# Mutating a minibinder against a barley lipid-transfer protein

The target is a probable non-specific lipid-transfer protein from Hordeum vulgare.

Target sequence: ACEPAQLAVCASAILGGTKPSGECCGNLRAQQGCLCQYVKDPNYGHYVSSPHARDTLNLCGIPVPHC

Starting binder sequence: NSDEDLANFIRAGPISAYRNGKNLAEAFRSQMRALRKEGMVRAFEIKGDSDNELIAEFRTRSGQWYRLVQDKKTGEVIIRKL

Co-folded model of the target and the binder:
């Protein structure tokens, strides 16, 4: 199941633009298949549209999804 | 990053926990511990955990307190600045 609360460890990277931790990257990778659901859901969309969110994925080596 | 951005980021966790049938208080605490470790939340507390709702508060980096109320019948989450 998709668990966006597990992305809390990414908050400083996604919201603040800091370098993502290994834990953040691991959690993003585990939820890779959920990212488009987050993009499309108004409850989740705020942080996935930011440039920091895309930068975070790039820094973690995770492909930015096309939704 | 504003307190509003953080509040919107926070909402996703409780809503997802409800949708997935998880223990809502434990999900909130887990999210808050991670956010505290990330330096985004300074303090948090469960204020009430009844059959009908979860009531919690968290303090942002700016020092401002917010109250989160989650309706356990619908999963809806309201976050208000205190």

Every structure and every effect on binding here is a computed prediction, not a measurement.

## 1. G13Q

Q: Does the G13Q variant weaken or strengthen the binder's association with the target?

A: It is predicted to weaken it greatly. G13, in the binder's first helix, only grazes target A5, and with glutamine there the binder cannot be placed reliably. The site may lack room for a long side chain. The starting design remains the template, the best design so far and the basis of the next variant.

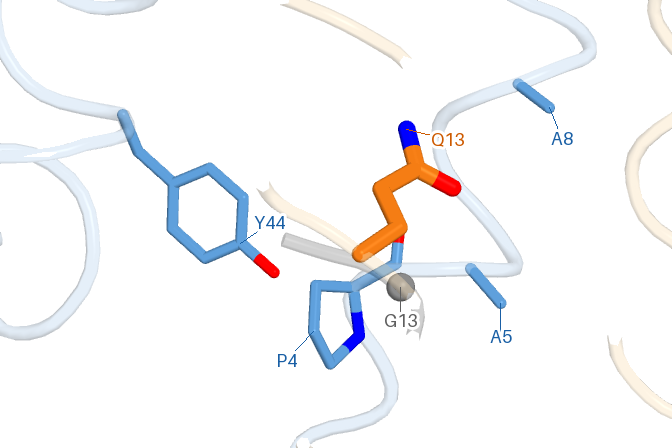
G13Q near target P4, A5, A8 and Y44, with the old residue gray, the new one orange and the target's residues blue. Dashes in these pictures mark polar contacts in a single prediction; the text counts only contacts that most of the models share.

## 2. L6M+S16V

Q: Does L6M+S16V do anything to binding at all?

A: Yes, modelled binding is much weaker. In the template's first helix, L6 rests against target L15, while S16 touches target P4 and hydrogen-bonds to the backbone of C2. Valine cannot make that side-chain bond, but the variant has no reliable pose, and neither mutation can be blamed alone. Both are dropped.

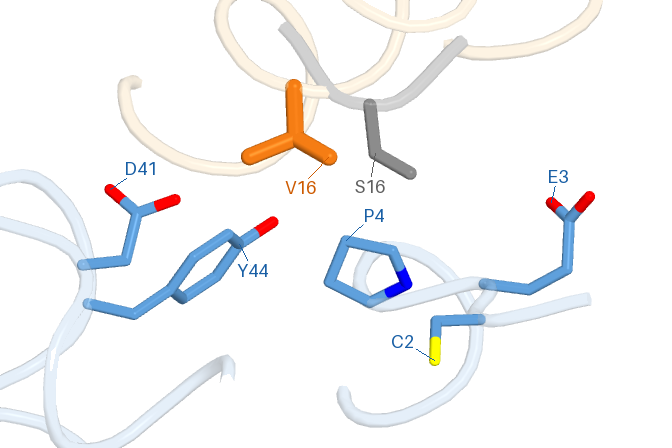
S16V near target C2, E3, P4, D41 and Y44.

## 3. E38Q

Q: Could E38Q weaken the interaction with the target?

A: Unlikely; it is predicted to strengthen it. E38, in the binder's second helix, touches target V9 and hydrogen-bonds to S12. Q38 lies against both and hydrogen-bonds to the target backbone at A8, V9, A11 and S12.

Unlike a charged carboxylate, an amide can donate hydrogen bonds to backbone carbonyls, which probably suits this stretch. The variant becomes the template despite losing some first-helix contacts with target P4, L7 and N43.

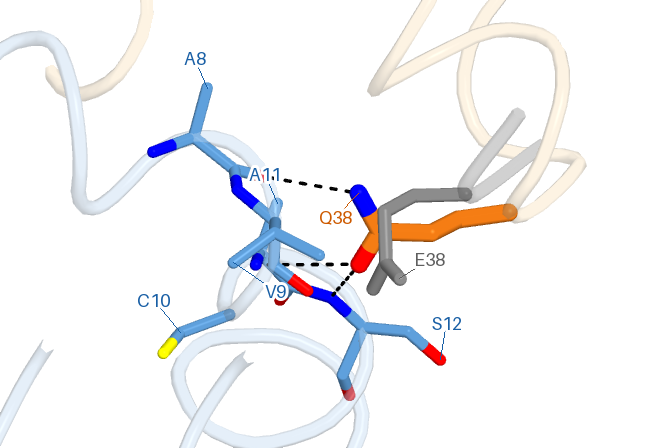
E38Q beside target residues A8 through S12.

## 4. Q31M

Q: Does Q31M weaken or strengthen the association?

A: It weakens the predicted association. Q31, in the binder's second helix, only brushes target A8, whereas methionine settles against it. That closer contact does not explain the decline, though losing the polar amide may matter. The template keeps Q31.

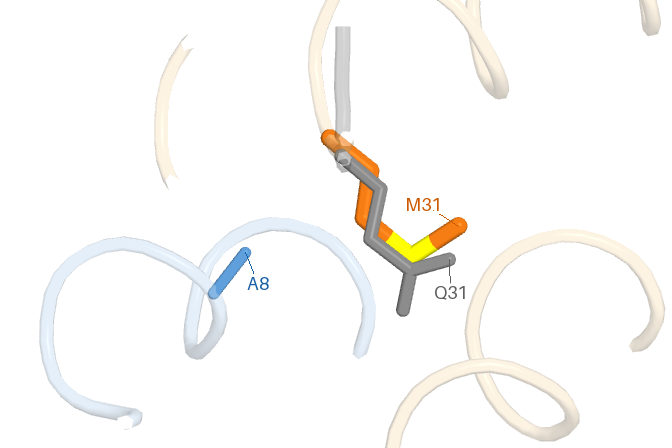
Q31M beside target A8.

## 5. G13Q

Q: With E38Q in place, does G13Q do anything to binding?

A: Yes, it is expected to weaken it. Binder G13 skims target A5 and Y47, and glutamine makes fuller contact with A5. The added bulk may hinder the first helix's close approach. G13 stays.

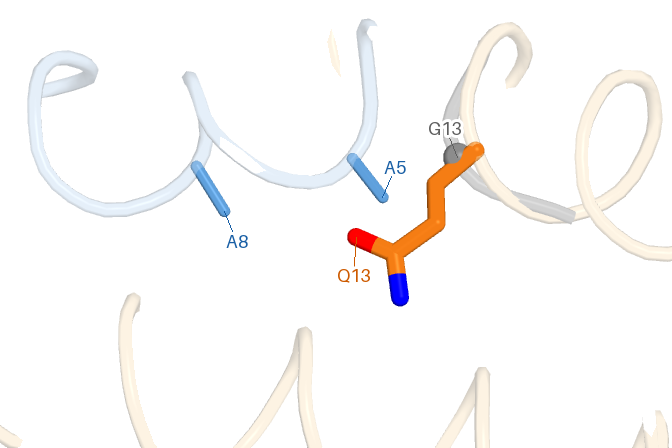
G13Q near target A5 and A8.

## 6. D5R+Q38N

Q: Could D5R+Q38N weaken the interaction?

A: Yes, the prediction is a large loss. Position 5, in the binder's first helix, hardly reaches target L15 with either residue. Binder N38 keeps the backbone hydrogen bonds to target A8 and V9, but loses those to A11 and S12, along with the packing against V9 and S12.

Asparagine is one carbon shorter than glutamine and may not span this site, although the charge reversal at position 5 could also contribute. Neither mutation is kept.

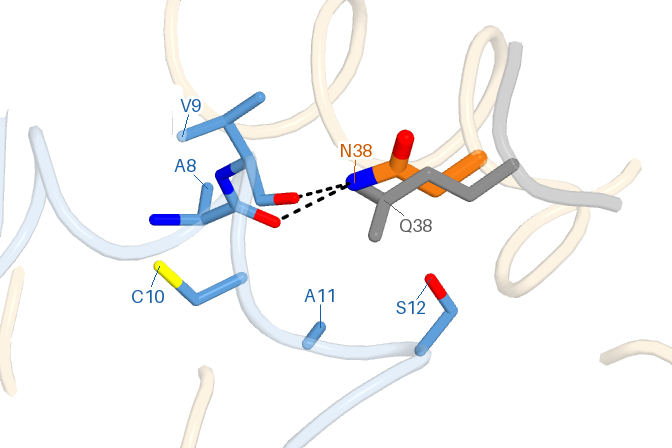
Q38N beside target residues A8 through S12.

## 7. R19W+N20H

Q: Does R19W+N20H weaken or strengthen the association?

A: It sharply weakens the modelled association. Binder R19, in the first helix, forms a salt bridge with target D41 and a hydrogen bond to Y44, while tryptophan finds no lasting contact. Binder N20 grazes target C2 and E3, and histidine gains a hydrogen bond to the C2 backbone. Losing the charge pair plausibly outweighs that gain, but the mutations are not tested separately. The template is unchanged.

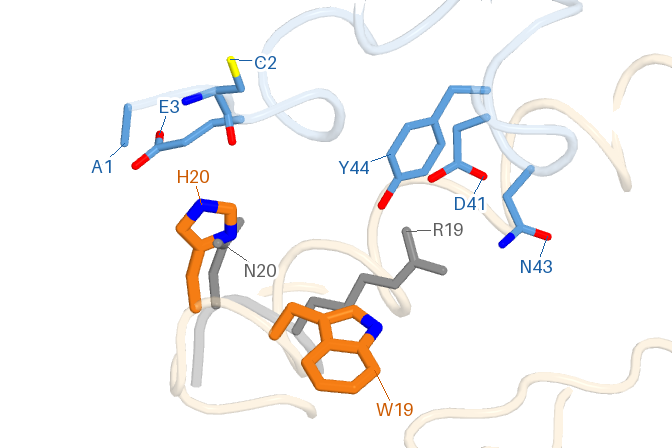
R19W+N20H near target C2, E3, D41, N43 and Y44.

## 8. R61K

Q: Does R61K do anything to binding at all?

A: Not really, it is predicted to be about neutral. This binder loop position stays positively charged, and neither side chain engages the target consistently. The template retains R61.

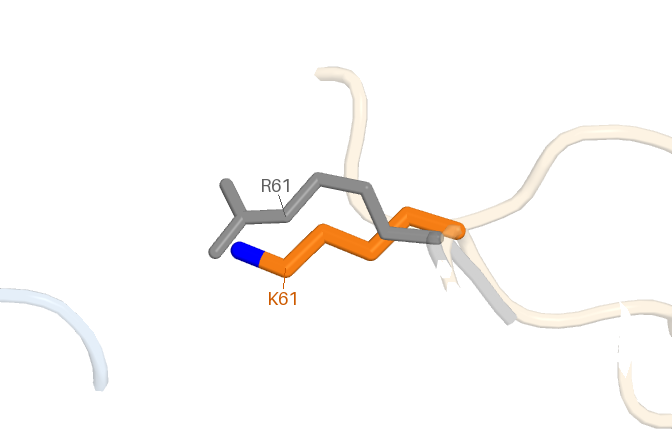
R61K, with no target residue close enough to show.

## 9. N20R+L24A

Q: Could N20R+L24A weaken the interaction?

A: Unlikely; computed binding improves. Where binder N20 only brushes the target, R20 hydrogen-bonds to the backbone of target C2 and lies against E3, forming a salt bridge with it. A long, positive side chain seems suited to this acidic spot.

Binder position 24, in the second helix, has no stable target contact before or after, though an indirect effect is possible. Elsewhere, binder F9 regains target L7, and binder Q31 now rests on target A5 and A8. Both mutations enter the template.

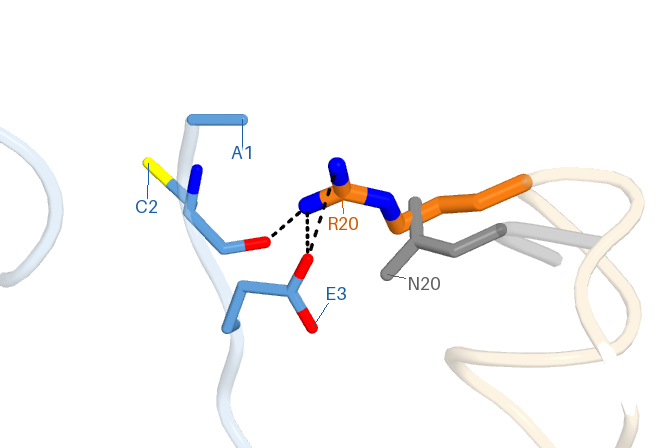
N20R beside target A1, C2 and E3.

## 10. G13Q

Q: On this new template, does G13Q weaken or strengthen the association?

A: It is predicted to weaken it severely. Binder G13 lightly touches target A5, whereas Q13 meets target Y44 in a shifted pose. Some new contacts form, but binder F9 loses target L7 and A8, and binder L6 loses target L15. Glutamine fares worse on all three templates, suggesting that this position needs to stay small. G13 is kept.

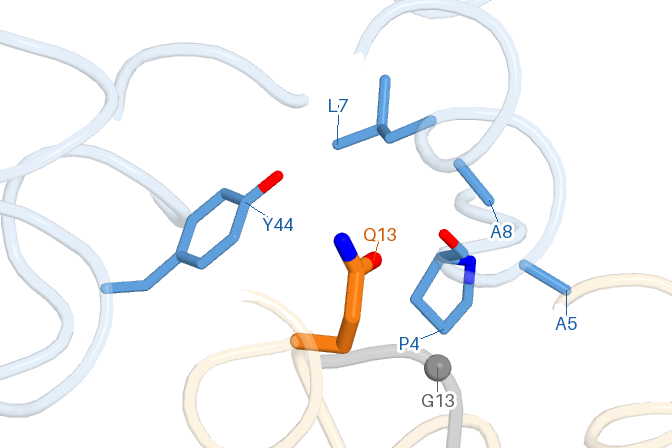
G13Q near target P4, A5, L7, A8 and Y44, with the old binder overlaid on the new pose.

## 11. A34V

Q: Does A34V do anything to binding?

A: Yes, predicted binding falls steeply. A34, in the binder's second helix, sits against target A8, and valine reaches V9 as well. However, binder Q38 loses its hydrogen bond to the target A11 backbone and its packing against S12, and binder S16 loses target Y44. The branched side chain may wedge the surfaces apart. A34 stays.

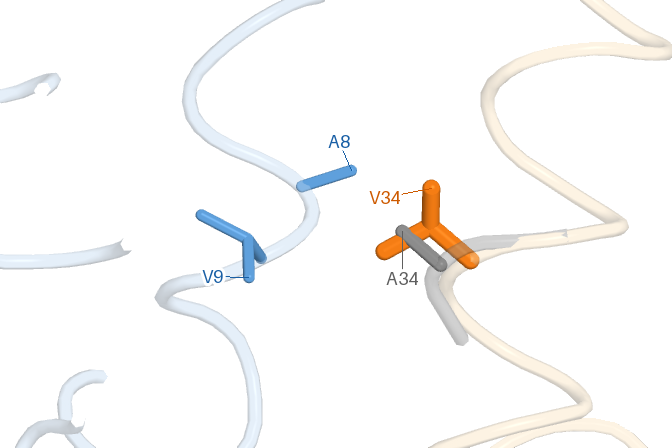
A34V beside target A8 and V9.

## 12. I55V

Q: Could I55V weaken the interaction?

A: Unlikely; it is expected to stay similar. The mutation trims a carbon from a residue in the binder's second strand, which makes no persistent target contact in either form. It is not carried forward.

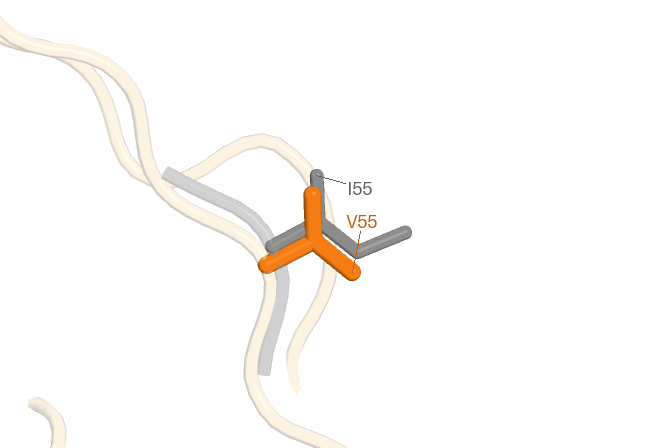
I55V, with no target residue near enough to draw.

## 13. K22R

Q: Does K22R weaken or strengthen the association?

A: It does neither, according to the prediction. The mutation preserves a positive charge in a binder loop, and on this template neither residue holds a steady contact with the target. K22 remains.

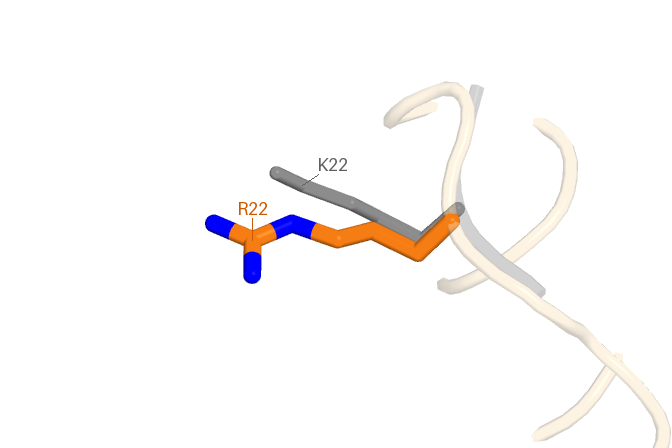
K22R, with no target residue in close range.

## 14. Q31N

Q: Does Q31N do anything to binding at all?

A: Yes, modelled binding is far weaker. Binder Q31 lies across target A5 and A8, but the shorter asparagine reaches only A8. Binder F9 also loses its backbone hydrogen bond to target Y47, and binder S16 no longer rests on target Y44. Since methionine also fares worse, both glutamine's length and its amide may matter. The template keeps Q31.

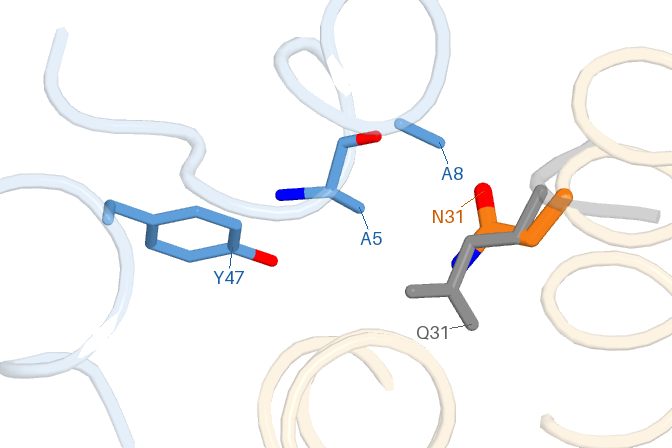
Q31N near target A5, A8 and Y47.

## 15. P14M

Q: Could P14M weaken the interaction?

A: Unlikely; stronger binding is predicted. Neither residue makes a lasting target contact, so the effect appears indirect. Proline can distort a helix, and replacing it may let the binder's first helix seat differently.

Binder F9 gains target Y44, binder A12 meets target N43, and binder S16 hydrogen-bonds to target D41. In exchange, F9 loses target L7 and I14, and binder L6 loses target L15. This variant becomes the template.

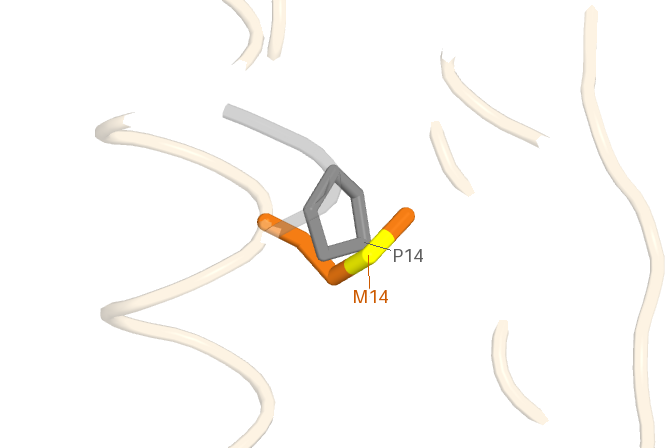
P14M, with no target residue close enough to appear.

## 16. A17M+R20N

Q: Does A17M+R20N weaken or strengthen the association?

A: It weakens the computed association. Binder A17, in the first helix, grazes target P4, while methionine covers P4 and A5. On this template, binder R20 touches target P4, hydrogen-bonds to Q37 and forms a salt bridge with D41. Asparagine keeps only the Q37 bond. The lost charge pair may outweigh the added packing, though M17 could itself be unfavorable. Both mutations are dropped.

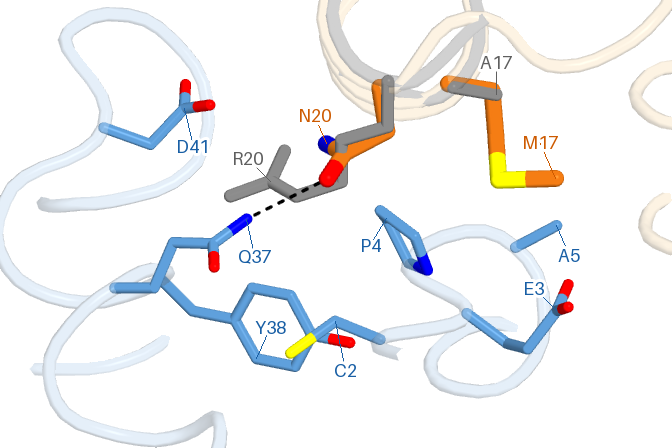
A17M+R20N near target P4, A5, Q37 and D41.

## What this target wants from a binder

The best design overall is P14M+N20R+L24A+E38Q. It is predicted to bind far better than the starting design, with a confidently modelled interface.

Final binder sequence: NSDEDLANFIRAGMISAYRRGKNAAEAFRSQMRALRKQGMVRAFEIKGDSDNELIAEFRTRSGQWYRLVQDKKTGEVIIRKL

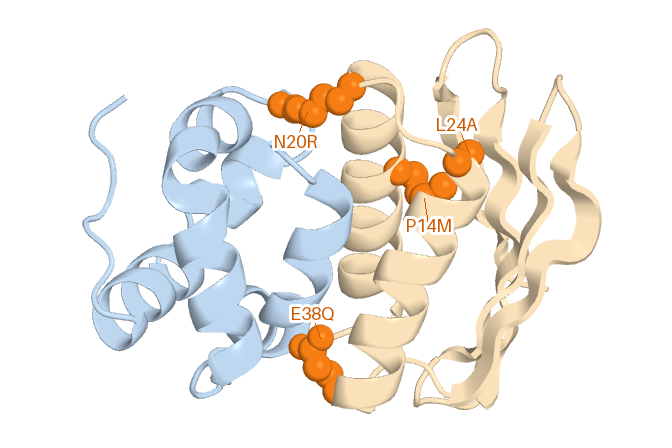
The final complex, with the target pale blue, the binder pale orange and the side chains that differ from the start as orange spheres.

On the binder's first helix, the predictions favor a hydrophobic anchor with polar residues farther along. F9, which is never varied, lies among target A8, A11, L15, Y44 and Y47. Binder R11 and S16 hydrogen-bond to target N43 and D41, respectively, and methionine is preferred to proline at binder position 14.

Positive side chains appear suited to the region around target E3 and D41. In the final model, binder R20 pairs with D41 and binder K22 with E3, while binder R19 rests on target P42. These partners vary between templates, and the evidence for positions 16, 19 and 20 comes only from paired mutations.

On the second helix, the predictions favor glutamine at 38 to bond with the target backbone between A8 and S12, glutamine at 31 to span target A5 and A8, and a small alanine at 34.

They argue against added bulk at binder positions 13 and 34, against shortening Q31 and probably against shortening Q38. Conservative changes at positions without steady target contacts make little predicted difference.